Substitutions in a minibinder against NADH dehydrogenase assembly factor 3

The target is NADH dehydrogenase [ubiquinone] 1 alpha subcomplex assembly factor 3.

Target sequence: MYQRTRISLLQHEASPAMYIDSYNSRGFVINGNRVFGPCALLPNSMVQWNVGSHQDITEDSFSLFWMLEPRIEIVVVGTGNKIERLHPYVLQAMRKRGIAVEVQDTPNACATFNFLCHEGRVTGAALIPPPGHSSLTHVGPSAA

Starting binder: SKREEILRLLEELRELEKGFPPFTLRQIMAQNVDKDSEESLERKIEILKQFVRAFERFIEEKQ

Predicted complex (target, then binder):
């Protein structure tokens, strides 16, 4: 008897919504798939985000969020273990393109992303794994 | 075939990624191509074509 292997970088035909299951210092589990390092989540895909820390973030670090369909309403940014400021030029570039930006620590950003996607918002995320332990932490409900 | 098209698009993206350093796509998008339904493969092709156009536009704007 064959069992079908399920690895869900792929959308299930019946459940297309992206959601973040868990995180640790090395990355995330998203739709059942292990993703290492910082990542960017788009409505229909996920990609490696080549940003080592919040200080590496530039306007170009967000360019895919305004180049794809469907049009993204909001990007949730997880800056690691605590909230960090983004350069004003980054915020200005996103505002110019009509995309709201919500900056949070990464644990809260994961919960916010899941909440907004569940609400049916066209949502992106840009996430840096929080430093600390290697055991996976399951994403809880949004604190706000 | 659709799988062959996906592989060609991923190779094209491999070259384009050199000019678009904030993101790396190919490894994540290639997972489970052999097990995908035809509908899933078509969605991947559409997404990959969007990425190719986006990367080409980004590189062109930076010249």
């Amino acid at each position: 008897m064959y069992q079908r292997t399920r690895i869900s970088l792929l959308q299930h035909e019946a459940s297309p919504a992206m959601y973040i299951d868990s995180y640790n210092s090395r990355g995330f589990v998203i739709n059942g798939n292990r993703v290492f390092g910082p990542c960017a989540l788009l409505p229909n895909s996920m990609v490696q985000w080549n940003v080592g820390s919040h200080q590496d973030i530039t306007e170009d670090s967000f360019s895919l969020f305004w180049m794809l369909e469907p049009r993204i309403e909001i990007v949730v940014v997880g800056t690691g273990n605590k909230i960090e400021r983004l350069h004003p030029y980054v915020l200005q570039a996103m505002r110019k393109r009509g995309i709201a930006v919500e900056v949070q620590d990464t644990p809260n950003a994961c919960a916010t992303f899941n909440f907004l996607c569940h609400e049916g918002r066209v949502t992106g995320a840009a996430l840096i794994p929080p430093p600390g332990h290697s055991s996976l932490t399951h994403v809880g409900p949004s604190a706000a | 075939s659709k799988r062959e098209e996906i592989l060609r698009l991923l190779e094209e993206l491999r070259e384009l990624e050199k000019g678009f350093p904030p993101f790396t796509l190919r490894q994540i998008m290639a997972q489970n191509v052999d097990k995908d339904s035809e509908e899933s493969l078509e969605r991947k092709i559409e997404i990959l074509k969007q990425f190719v156009r986006a990367f080409e536009r980004f590189i062109e704007e930076k010249q």

All structures and binding effects described here are computed predictions, not experimental findings.

The first step makes P22H, F23Y and Q50D in the binder and is predicted to be neutral, so the starting design remains the running best. H22 keeps the proline's backbone pairing with target N50. The strand residue F23 sits among target A40, V47, W49, S61, F62 and L64; tyrosine retains much of that packing and hydrogen-bonds to the backbone of target S61 through L64. In the second helix, D50 loses the glutamine's hydrogen bond to the target E69 backbone. Gains and losses may cancel.

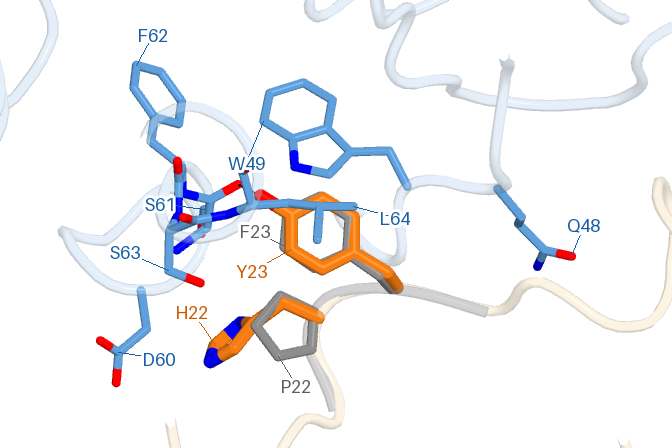
F23Y and P22H near target W49 and D60 through L64, with old side chains gray, new ones orange and target residues blue. Each close-up shows one of several predicted models, with close polar atoms joined by dashes; a bond that most other predictions lack is treated as absent in the text.

Next come F23H, E39I and F51M, which together score far below the running best. The variant has no reliable placement on the target. F23 and F51 both supply hydrophobic packing, the latter against target L42, S45, V47 and L68, and a polar imidazole and a flexible methionine may be poor replacements.

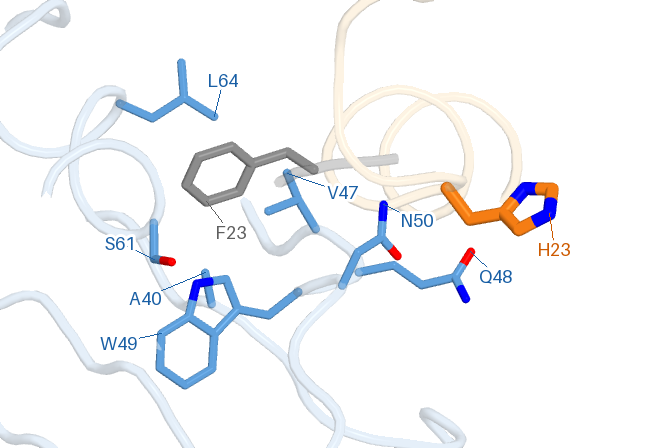
F23H, laid onto the earlier design's pose, near target A40, V47, W49 and L64.

With F23L and A54Y, the design is expected to be a weaker binder. Again the binding mode is uncertain. Leucine may underfill the phenylalanine's pocket, or tyrosine may be too bulky where A54 meets target M67.

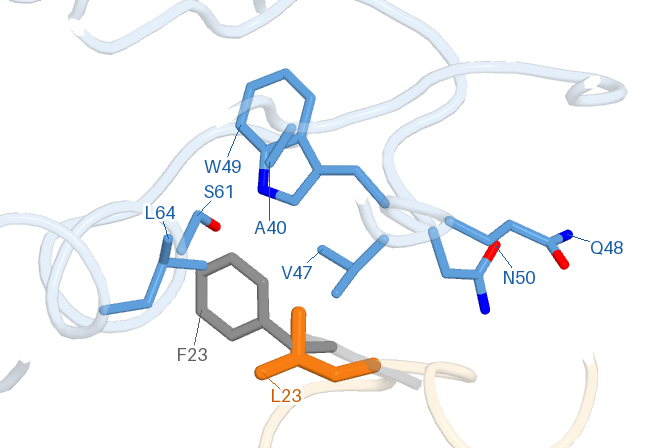
F23L near target A40, V47, W49 and L64.

The combination F20R, P21Q and T24R is predicted to be deleterious. No dependable pose emerges. Originally F20 lies against target L64, the P21 backbone bonds to target N50, and T24 pairs with target Q48 while also bonding to N50. Long polar side chains could unsettle this loop and strand.

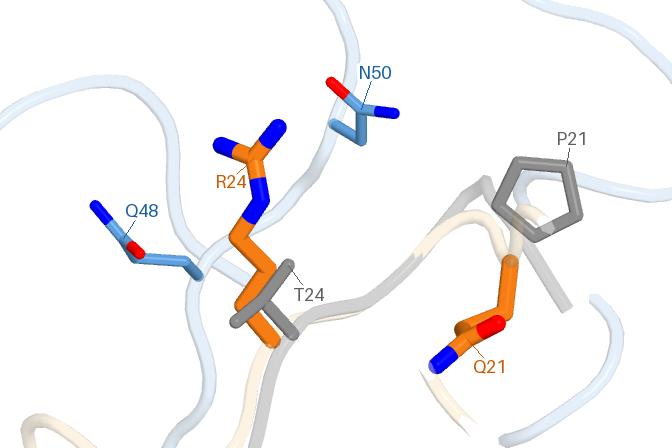
T24R and P21Q beside target Q48 and N50.

E39R with S40N leaves predicted affinity about unchanged and is not kept. R39 turns a like-charge encounter with target E13 into a salt bridge, while N40 only grazes that residue. A pairing at the edge of the site may simply be worth little.

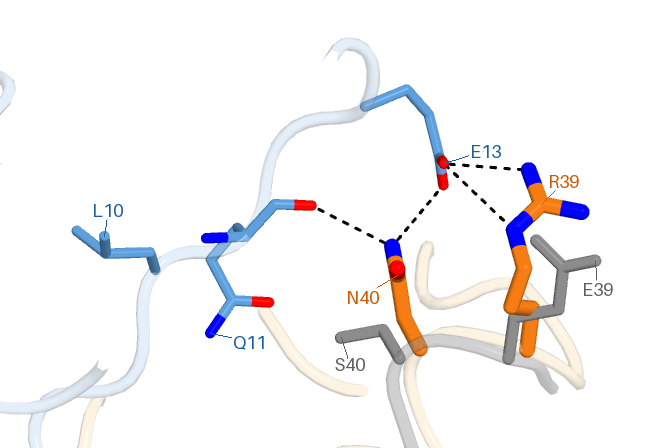
S40N and E39R near target L10, Q11 and E13.

E11V, P22H and F58L together score far above the starting design and become the running best. Position 11, in the first helix, has no steady target contact before or after. H22 keeps the backbone pairing with target N50 and packs on D60, though no longer on S61. L58 retains the phenylalanine's contacts with target S63 and M67 but exchanges D60 for L64, while binder F20 makes the opposite exchange. Leucine may fit this nonpolar patch better, although no substitution is isolated, and P22H also appeared in a neutral step.

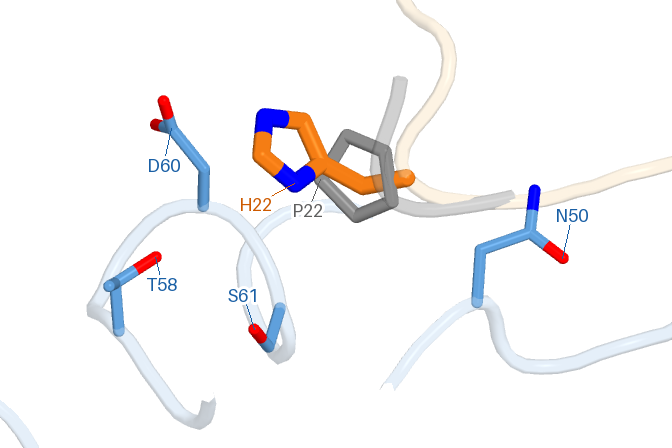
P22H near target N50, T58, D60 and S61.

Adding N32D and Q50R is expected to reduce affinity sharply. D32, in a loop, gains a salt bridge with target R6, but R50 gives up the hydrogen bond to the target E69 backbone and only brushes L68 and E69. Since D50 lost the same bond in a neutral step, that loss is an incomplete explanation.

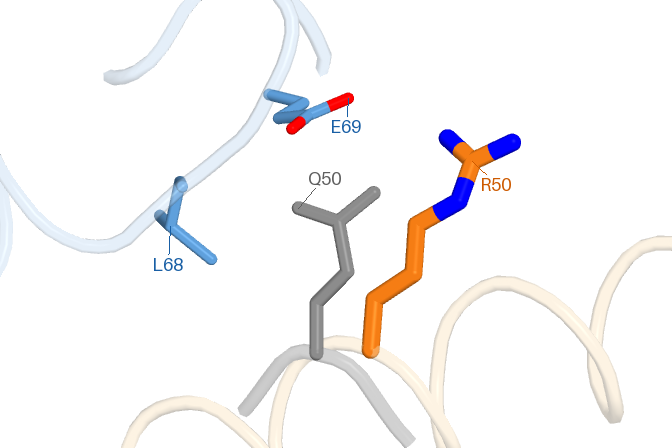
Q50R beside target L68 and E69.

The step combining E12R, F23Y and R26I is predicted to be strongly deleterious. Position 12 stays clear of the target. Y23 bonds to the target backbone but leaves A40, and I26 packs against target Q48, which the arginine only skimmed. The binder also shifts, so the added contacts may come with a poorer overall fit.

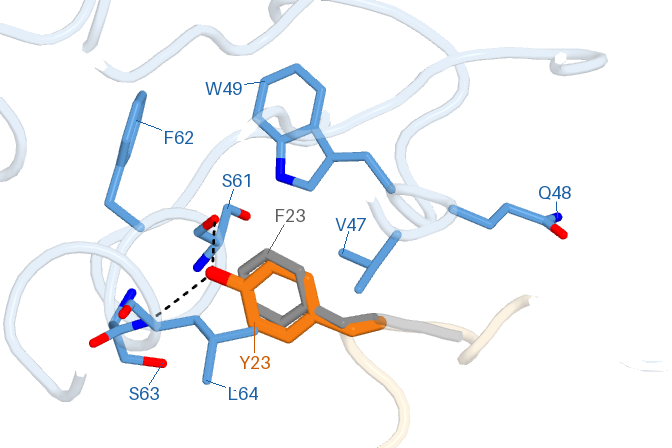
F23Y among target V47, W49 and S61 through L64.

P21N, S40Y and F51L give a design that scores far below the running best. It finds no trustworthy pose. Losing proline may loosen the loop at target N50, and leucine may not cover target L42 and S45 as F51 does. Both steps that replace F51 fare badly, though neither changes it alone.

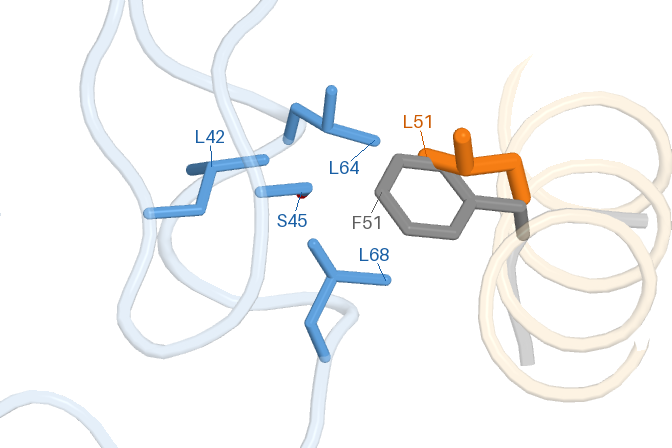
F51L near target L42, S45, L64 and L68.

Pairing F23Y with L25F is expected to give a weaker binder. Y23 again trades target A40 for backbone hydrogen bonds, and F25 touches target V47 just as leucine did. The larger ring finds no new partner, and the shifted pose hints that the strand accommodates it awkwardly.

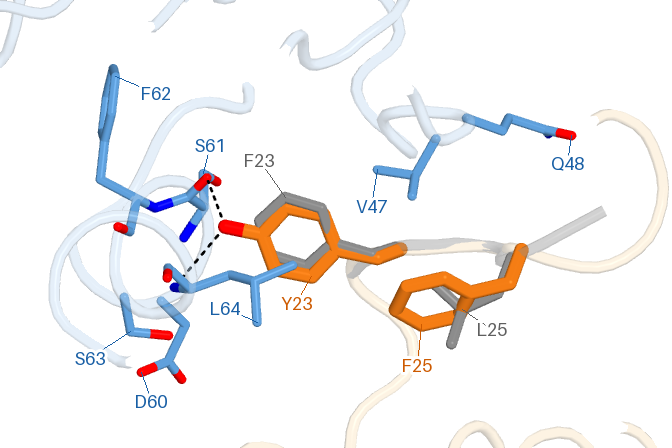
F23Y and L25F near target V47, Q48 and D60 through L64.

For F23Y, I28D and S40E, the prediction is a large loss of affinity. Y23 bonds to the backbone of target D60 through L64, but neither new carboxylate finds a steady partner, and the isoleucine's light touch on target V47 disappears. The binder moves, and its F20, L25 and F55 lose packing on target D60, V47 and L64, respectively. A charge beside this hydrophobic surface may be unwelcome.

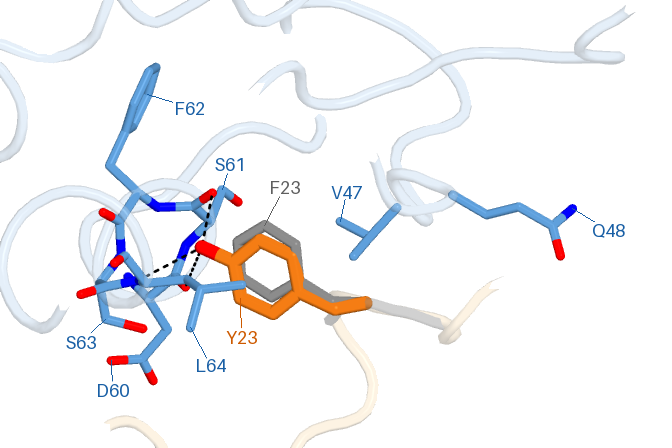
F23Y near target V47, Q48 and D60 through L64.

F23Y on its own is predicted to be neutral and is not carried forward. The ring still packs on target V47, W49 and L64, losing A40, while hydrogen bonds form to the backbone of D60 through L64. They plausibly just repay the cost of burying a hydroxyl. This also suggests that the earlier losses with Y23 depend on the accompanying substitutions.

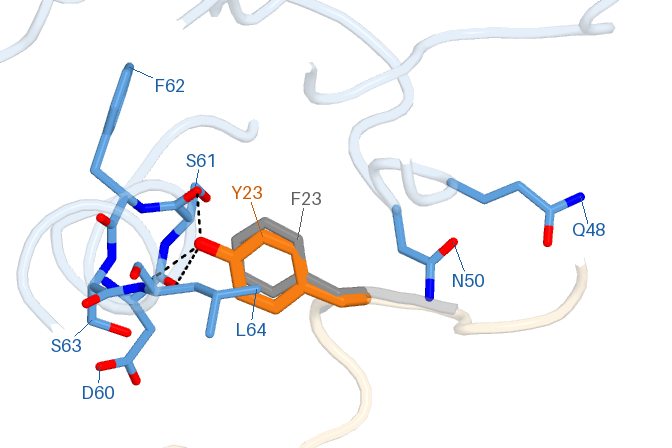
F23Y near target Q48, N50 and D60 through L64.

Together, F23Y and R26I score far below the running best. Y23 behaves much as it does alone, and I26 makes no steady contact where arginine grazed target Q48. The comparison implicates R26I in this background, perhaps through its combination with tyrosine, but so small a contact change does not explain so large a drop.

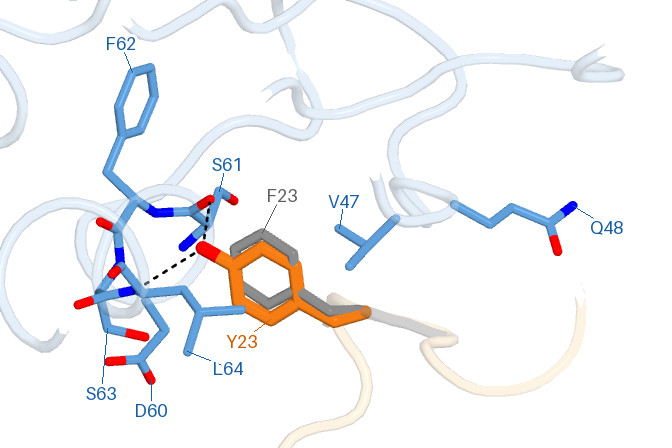
F23Y near target V47, Q48 and S61 through L64.

The single substitution S40E is expected to reduce affinity. Neither serine nor glutamate at this second-helix position holds a target contact, and binder I28 and F51 actually gain packing on target M46 and L64. The contacts leave this result unexplained.

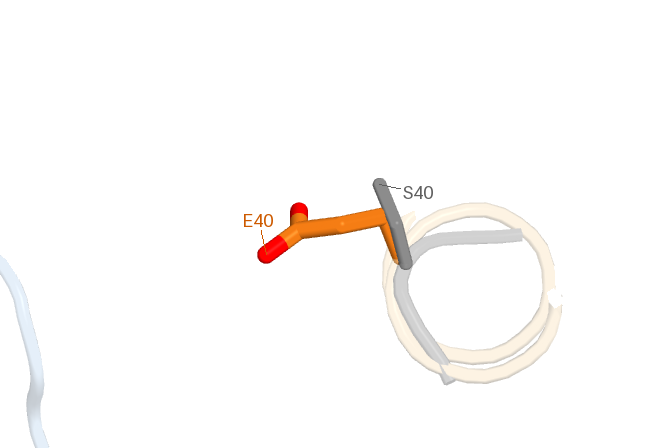
S40E, with the old binder laid onto the new pose and no target residue close enough to draw.

F23Y plus F55I is predicted to be deleterious. Y23 keeps target A40 this time but loses V47. F55 packs on target L64, whereas isoleucine hardly reaches it, and binder L58 loses L64 too. Because F23Y alone is neutral, thinner packing around L64 is the likely cost.

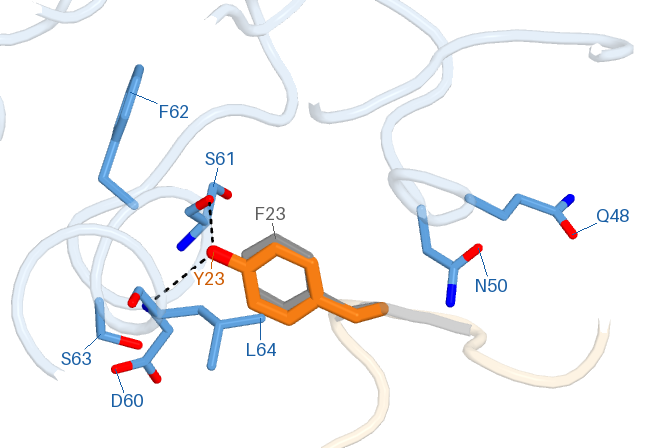
F23Y near target Q48, N50 and D60 through L64.

R3K scores level with the running best, which stays in place. This first-helix position keeps its positive charge and has no steady target contact with either side chain.

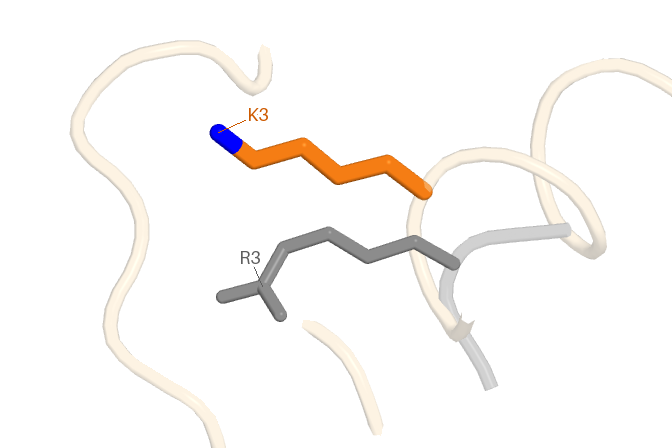
R3K, with no target residue close enough to draw.

K44E is predicted to be beneficial and joins the running best. Neither residue at this second-helix position contacts the target steadily, but the pose shifts: binder F23 gains target F62, and binder R26 pairs its backbone with target M46 and packs on Q48, while binder L25 leaves target V47. The charge reversal seems to act indirectly, perhaps by letting the strand seat better.

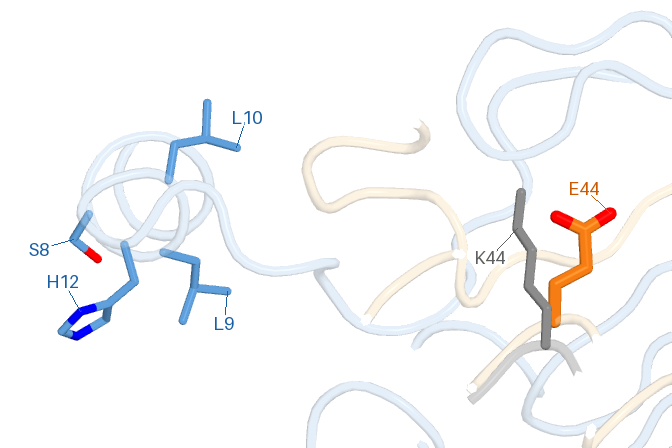
K44E with target S8, L9, L10 and H12.

R26I with R57E is expected to enhance affinity, and both are carried forward. I26 keeps the backbone pairing with target M46, gives up the arginine's hydrogen bond to Q48, and packs across M46, V47 and Q48. E57 packs on target M67, which R57 scarcely reached, while binder M29 and L58 lose target S45 and L64. Isoleucine suits a strand and may pay off here, unlike before, because the backbone is already paired and position 23 is phenylalanine. Its share cannot be separated from that of R57E.

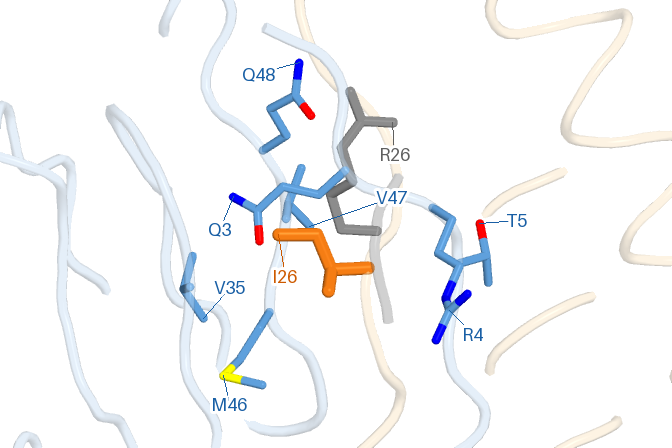
R26I near target M46, V47 and Q48, with Q3, R4, T5 and V35 also drawn.

The overall best design carries E11V, P22H, R26I, K44E, R57E and F58L. It scores far above the start and has a confidently modelled interface.

Final binder: SKREEILRLLVELRELEKGFPHFTLIQIMAQNVDKDSEESLEREIEILKQFVRAFEELIEEKQ

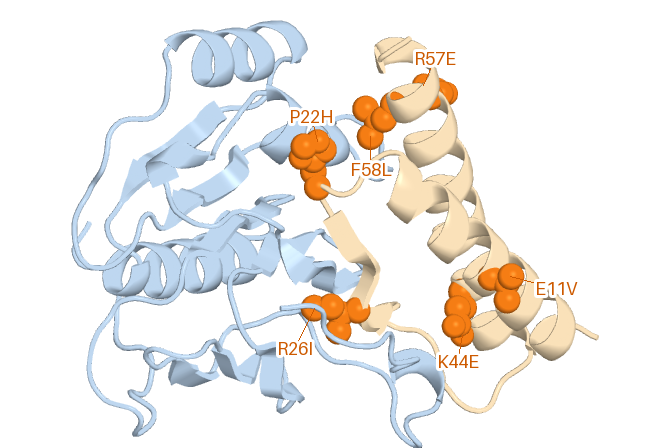
The final complex, with the target pale blue, the binder pale orange and side chains that differ from the start as orange spheres.

For this target, the predictions favor a binder strand and its flanking loops that pair backbone to backbone with target N50, Q48, M46 and N44, through binder H22, T24, I26, Q27 and M29. Position 23 needs a large aromatic ring for the pocket around target V47, W49 and L64: phenylalanine serves, and tyrosine alone offers no gain. From the second helix, the predictions favor phenylalanine at 51 against target L42, V47 and L68, phenylalanine at 55 against L64, and leucine at 58 beside M67. Polar side chains finish the rim, with binder Q50 at the target E69 backbone and binder K62 at target D60. Glutamate is favored at binder position 44 but disfavored at 40, and isoleucine at 26 appears only in a winning design that already has E44.

The predictions argue against shrinking the aromatics at 23, 51 and 55, adding bulk at 25 or 54, or placing a charge at 28, although all of that evidence comes from combined substitutions. Extra hydrogen bonds or peripheral salt bridges should not be assumed to help.